The target is a DUF2845 domain-containing protein from Chitinibacteraceae, and the sequence used here may be one domain of it.

Target sequence: MNIKQFALLIAVCAMPALADDNLRCGNLLVQVGDSTSRVLERCGAPQTRSTSIEPVFATNRRGETDQVGSIEVQRWSYDRGSNQFAARLRFEDGELKRIDYDY

Its binding site is mostly loops, with some strand and helix, and presents aromatic, aliphatic, polar and charged side chains. The binder is a helical minibinder of 93 residues.

Starting binder: SEEEKKEKKKKALIMKAKQFFRKMSKELKDILKENPELKEAVKEIHEKIMKRLNALLDYVMENEYSEEVQEKFKKELEKLNKTLEKFKKEVEQ

The predicted pose of the binder on its target:
Amino acid sequence: MNIKQFALLIAVCAMPALADDNLRCGNLLVQVGDSTSRVLERCGAPQTRSTSIEPVFATNRRGETDQVGSIEVQRWSYDRGSNQFAARLRFEDGELKRIDYDY
Amino acid sequence: SEEEKKEKKKKALIMKAKQFFRKMSKELKDILKENPELKEAVKEIHEKIMKRLNALLDYVMENEYSEEVQEKFKKELEKLNKTLEKFKKEVEQ
Repeated sequence: MNIKQFALLIAVCAMPALADDNLRCGNLLVQVGDSTSRVLERCGAPQTRSTSIEPVFATNRRGETDQVGSIEVQRWSYDRGSNQFAARLRFEDGELKRIDYDY
Repeated sequence: SEEEKKEKKKKALIMKAKQFFRKMSKELKDILKENPELKEAVKEIHEKIMKRLNALLDYVMENEYSEEVQEKFKKELEKLNKTLEKFKKEVEQ
């Protein structure tokens, strides 16, 4: 079985979990979709965190762009020591949306 | 019990994947420290291995332990290790 066939077999079950990123904290795993409470429980307090309220825009049928709402964005940073890359997490309205490693 | 033994074996597979992740991350960080110009290459290999490792972990977590699960895990982890070692050899050249 080649790499393409392996990827196809995995994709059938999960579609590589829709390419969700994971962050490993000790023996525990957090992933896109987890709440701030779940991430805090599994990974502990981040090294830094910030919160902002960011506007949400949409374009109507006339091509006009208007603010249609807002979201709470939280950004957490974990330094994670010498055996792991630092990680930055983005939450939108308390839901983990993105995990980025700091290279 | 038999169920308890299966769960211990499953946890052992998860621990091995975690150990590989730590080793890979440390080695890639060391390479990047010695070769800052390789930042994009390190990012690419780290993301490639992480994606495949996470898929492997999902497979292990979603299935009951069996010899088939163990054999597939072992084979795929060996492929990931070979991928990492190939990258390391290329950096040394």

Every structure and binding effect described here is a computational prediction, with no experimental measurement behind it. Each trial makes one substitution in the running best and is compared with it.

Problem 1. Binder Asp58, in the second helix, makes no steady contact with the target. What does glutamate in its place do?

Solution. The substitution is predicted to improve binding and enters the running best. The binder shifts its pose, and Glu58 forms a salt bridge with target Arg24 while packing against Leu18 and Leu29. The charge is unchanged, so the extra methylene probably gives the carboxylate the reach it needs.

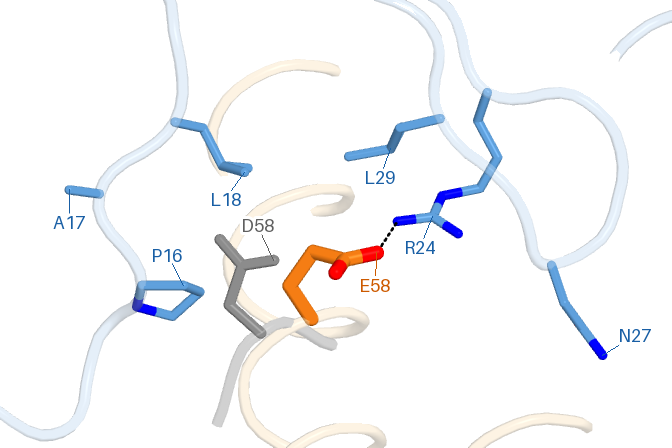
Glutamate in place of Asp58 near target Leu18, Arg24 and Leu29, with the old side chain gray, the new one orange and target residues blue. In every panel, a dashed line is a polar contact in that particular model; the description keeps to bonds found in a majority of the models.

Problem 2. Binder Glu58 pairs with target Arg24 and lies against Leu18 and Leu29. How does tryptophan fare in its place?

Solution. Predicted binding is impaired, so glutamate stays. Trp58 rests on target Leu29 and Gln31, but the salt bridge is gone, and binder Lys18 now sits close to the like-charged Arg24. Binder Asn54 trades its hydrogen bonds to target Asn22 and Arg24 for one to the Asn22 backbone, and binder Met61 leaves target Asn27. The ring's packing apparently cannot repay these losses.

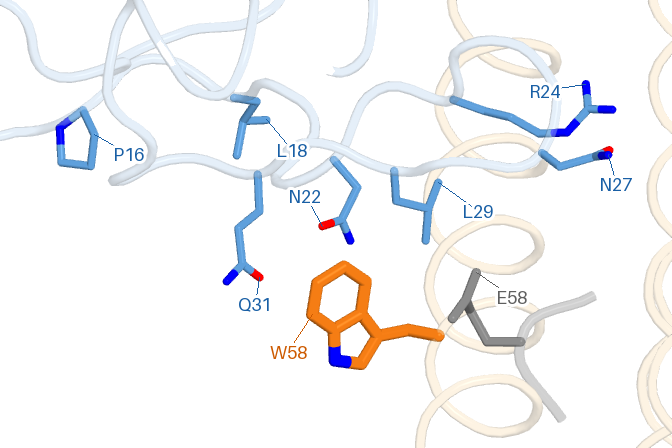
Tryptophan in place of Glu58, with target Arg24, Leu29 and Gln31.

Problem 3. Binder Ala55, also in the second helix, only grazes target Pro16 and Leu18. What follows from leucine in its place?

Solution. Leucine is predicted to impair binding and is dropped. It finds no steady partner on the target, so the added hydrophobic bulk seems to buy nothing. The contacts do not explain why it does harm.

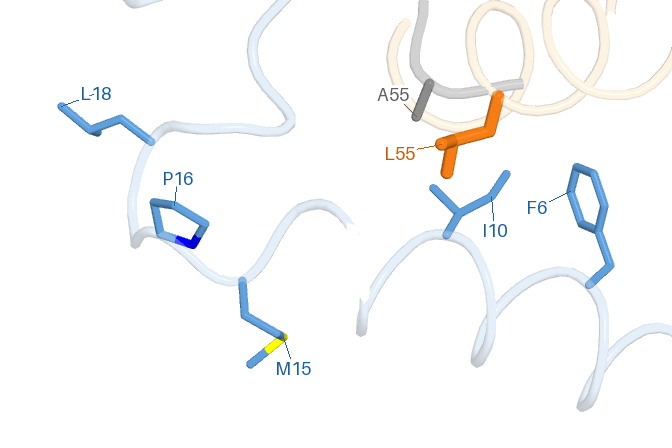
Leucine in place of Ala55, with target Met15, Pro16 and Leu18.

Problem 4. What is the effect of proline in place of binder Glu58, the residue that meets target Arg24, Leu18 and Leu29?

Solution. The prediction is impaired binding, and Glu58 is retained. The pose moves, Pro58 just brushes target Asn22, and binder Asn54 loses its hydrogen bonds to Asn22 and Arg24. Like tryptophan, proline cannot form the salt bridge. Having no backbone amide hydrogen, it may also distort the helix.

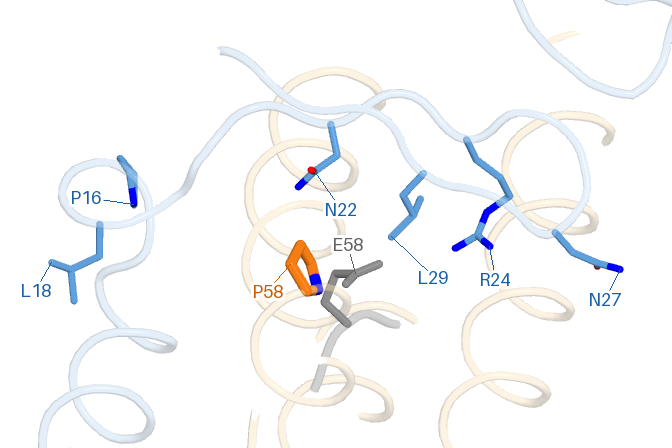
Proline in place of Glu58, with target Asn22, Arg24 and Leu29.

Problem 5. Binder His46, in the second helix, packs against target Phe85, Tyr101 and Tyr103, and hydrogen bonds to Tyr103. What happens with tryptophan in its place?

Solution. This is predicted to impair binding greatly, and histidine stays. No reliable pose emerges, so there are no new contacts to read. The double ring may be too large for the space among the target's aromatic side chains.

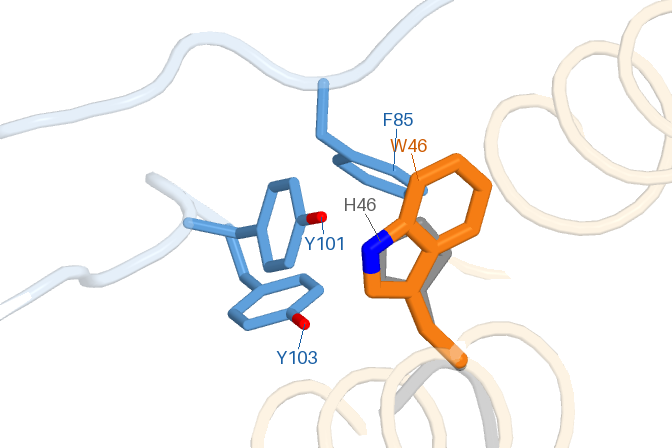
Tryptophan in place of His46, overlaid on the earlier pose beside target Phe85, Tyr101 and Tyr103.

Problem 6. Binder Lys39, early in the second helix, lies against target Tyr103. What comes of alanine in its place?

Solution. Predicted binding is severely impaired, so Lys39 is kept. The variant cannot be placed on the target with confidence. Lysine's long hydrocarbon stem can cover an aromatic ring where a methyl group falls short, which may account for the loss.

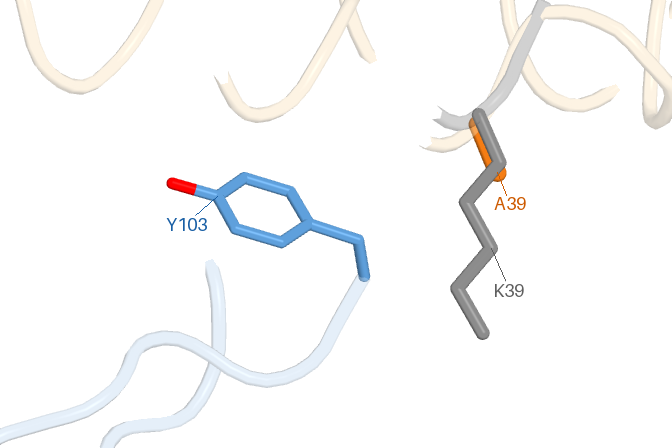
Alanine in place of Lys39, overlaid on the earlier pose beside target Tyr103.

Problem 7. Binder Glu47, in the second helix, makes only glancing contact with target Tyr103. How does leucine do in its place?

Solution. Leucine is predicted to improve binding and joins Glu58 in the running best. It packs against target Tyr101. A compact nonpolar side chain probably suits that ring better than a carboxylate, which is costly to remove from water.

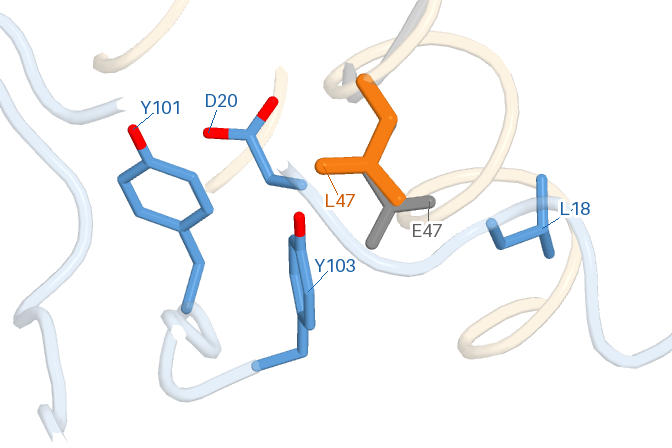
Leucine in place of Glu47, with the old binder overlaid on the new pose near target Leu18, Asp20, Tyr101 and Tyr103.

Problem 8. In the running best, Phe21 of the first helix scarcely reaches target Asn83. What does methionine in its place bring?

Solution. Predicted binding improves, and Met21 is carried forward with Leu47 and Glu58. The new side chain lies against target Arg24. Being unbranched and flexible, methionine may settle along the arginine in a way the rigid phenyl ring does not.

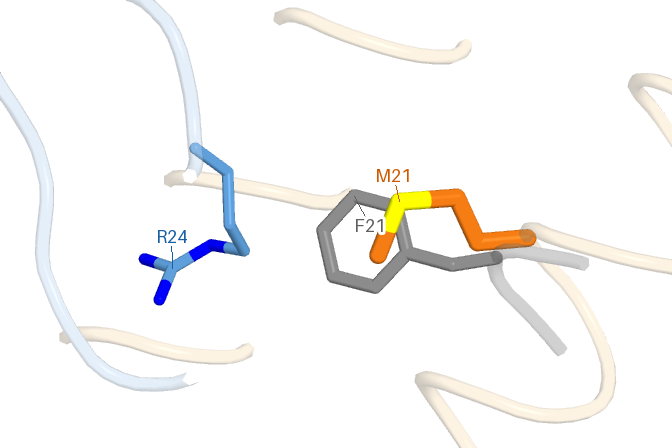
Methionine in place of Phe21, with target Arg24.

Problem 9. Binder His46 sits among target Phe85, Tyr101 and Tyr103, with a hydrogen bond to Tyr103. What results from tyrosine in its place?

Solution. Tyrosine is predicted to impair binding and is not adopted. It packs against the same rings, and binder Lys29 gains contact with target Ser82, but the hydrogen bond to Tyr103 disappears. Taken with the tryptophan trial, this suggests that both histidine's small size and its hydrogen bonding matter.

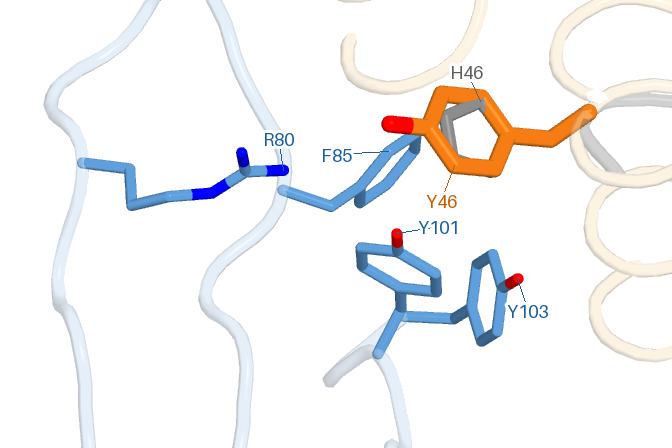
Tyrosine in place of His46, with the old binder overlaid on the new pose near target Phe85, Tyr101 and Tyr103.

Problem 10. Binder Glu44, in the second helix, lightly touches target Ile10 and Leu18. What does lysine in its place do?

Solution. Predicted binding is about the same, and the running best keeps glutamate. Lys44 holds no steady contact with the target. The position probably lies too near the edge of the interface for a reversal of charge to count.

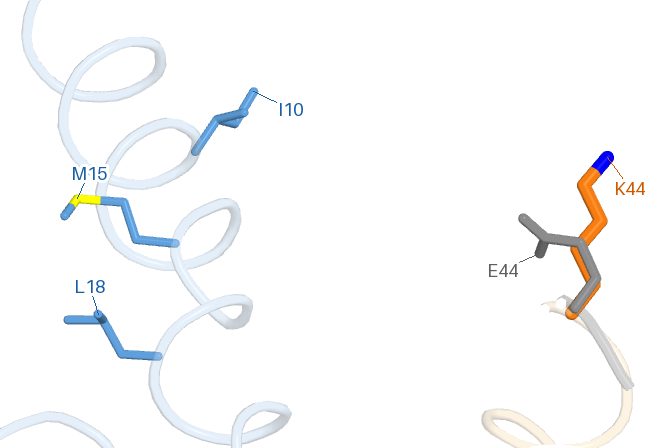
Lysine in place of Glu44, with target Ile10, Met15 and Leu18.

Problem 11. Binder Glu90, in the third helix, packs against target Ile3 and hydrogen bonds to its backbone. How does isoleucine fare in its place?

Solution. The substitution makes little difference to predicted binding and is set aside. Ile90 still packs against target Ile3, but its side chain cannot form the hydrogen bond. Either that bond contributes little, or nonpolar contact makes up for it.

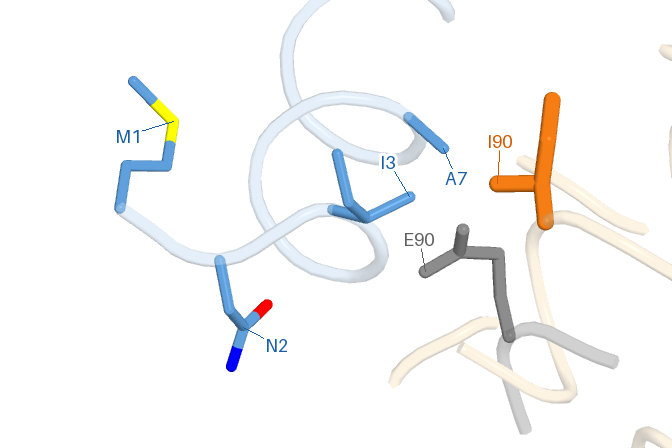
Isoleucine in place of Glu90, with target Met1, Asn2, Ile3 and Ala7.

Problem 12. Binder Leu47 now packs against target Leu18, Asp20 and Tyr101. What happens with tryptophan in its place?

Solution. Binding is predicted to be impaired, so leucine remains. Trp47 only skims target Ala19, Asp20 and Tyr103, and the packing on Tyr101 is lost. Since leucine also outdoes glutamate, the position seems to need a nonpolar side chain of moderate size.

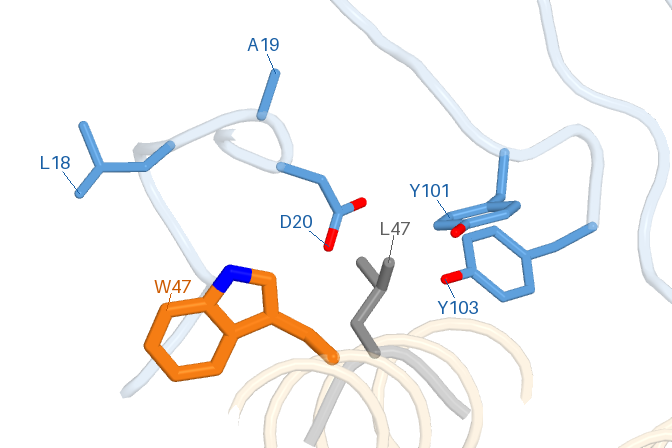
Tryptophan in place of Leu47, with target Leu18, Asp20, Tyr101 and Tyr103.

Problem 13. Binder Arg22, in the first helix, rests against target Asn83. What follows from valine in its place?

Solution. Predicted binding hardly changes, and Arg22 stays. Valine keeps the contact with target Asn83, and binder Lys26 gains a hydrogen bond to that residue. Arginine's length and charge appear dispensable, though the new bond may offset a small loss.

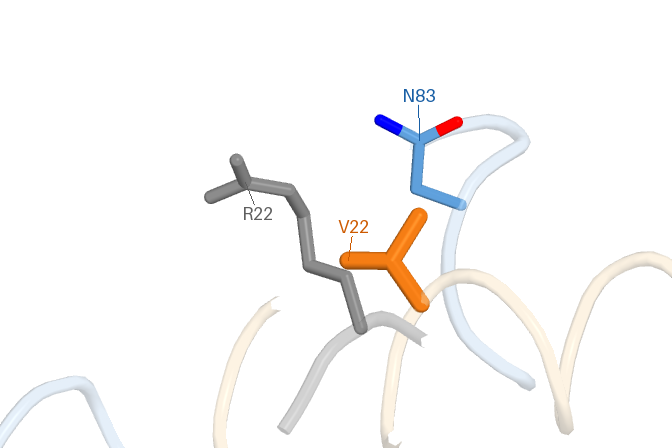
Valine in place of Arg22, with target Asn83.

Problem 14. What is the effect of isoleucine in place of binder Glu44, which grazes target Ile10 and Leu18?

Solution. Binding is predicted to stay much as it is, and the substitution is not kept. Ile44 does pack against target Met15, so a new contact need not bring a gain. With acidic, basic and nonpolar residues faring alike, this position probably contributes little.

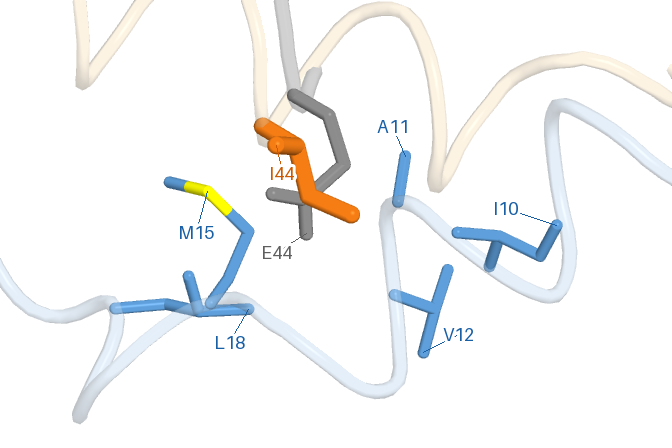
Isoleucine in place of Glu44, with target Ile10, Met15 and Leu18.

Problem 15. Binder Leu28, in the first helix, packs against target Phe85. How does aspartate do in its place?

Solution. Aspartate is predicted to impair binding sharply, and leucine is retained. The modelling yields no trustworthy pose. A likely cause is that a short, charged side chain replaces nonpolar packing on the phenyl ring, and aspartate may also weaken the helix.

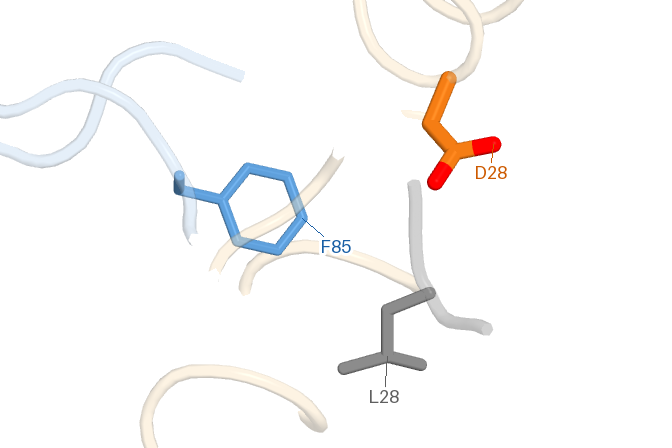
Aspartate in place of Leu28, overlaid on the earlier pose beside target Phe85.

Problem 16. Binder Lys29, in the first helix, hydrogen bonds to the backbone of target Gly81, Ser82 and Gln84 and packs against Phe85. What comes of threonine in its place?

Solution. The predicted impairment is large, so Lys29 stays. Thr29 makes only faint contact with target Phe85, the pose shifts, and binder Lys43 ends up near the like-charged target Arg98. Threonine is presumably too short to reach the loop's backbone carbonyls, which suit lysine's ammonium group.

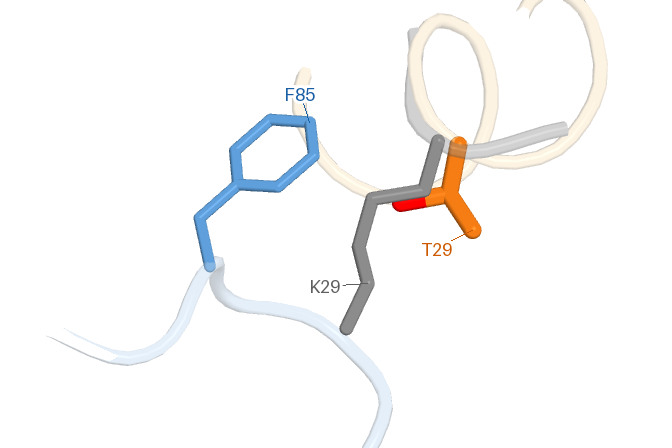
Threonine in place of Lys29, with the old binder overlaid on the new pose near target Phe85.

The best design overall carries methionine in place of Phe21, leucine in place of Glu47 and glutamate in place of Asp58. It is predicted to bind far better than the starting design, and its interface is modelled with confidence.

Final binder: SEEEKKEKKKKALIMKAKQFMRKMSKELKDILKENPELKEAVKEIHLKIMKRLNALLEYVMENEYSEEVQEKFKKELEKLNKTLEKFKKEVEQ

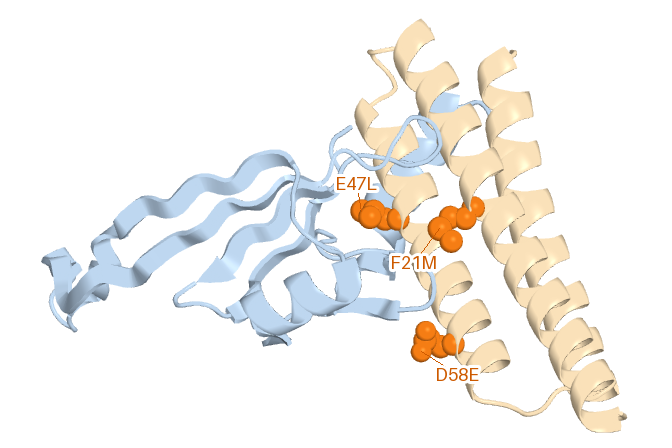
The whole final complex, with the target pale blue, the binder pale orange and the side chains that differ from the start as orange spheres.

The predictions favor a binder that covers the target's aromatic patch of Phe85, Tyr101 and Tyr103 with well-fitted side chains. On the binder, that means nonpolar leucines at 28 and 47, a long lysine at 39, and a histidine at 46 that both packs and hydrogen bonds. Lysine at 29 appears to anchor the backbone of the target loop from Gly81 to Gln84.

Around target Arg24, the predictions favor glutamate at binder position 58, long enough for a salt bridge, and flexible methionine at 21. Binder positions 22, 44 and 90 tolerate the substitutions tried, without gain. The changes to avoid are larger rings at 46, tryptophan at 47 or 58, proline at 58, leucine at 55, aspartate at 28, and shortening the lysines at 29 and 39.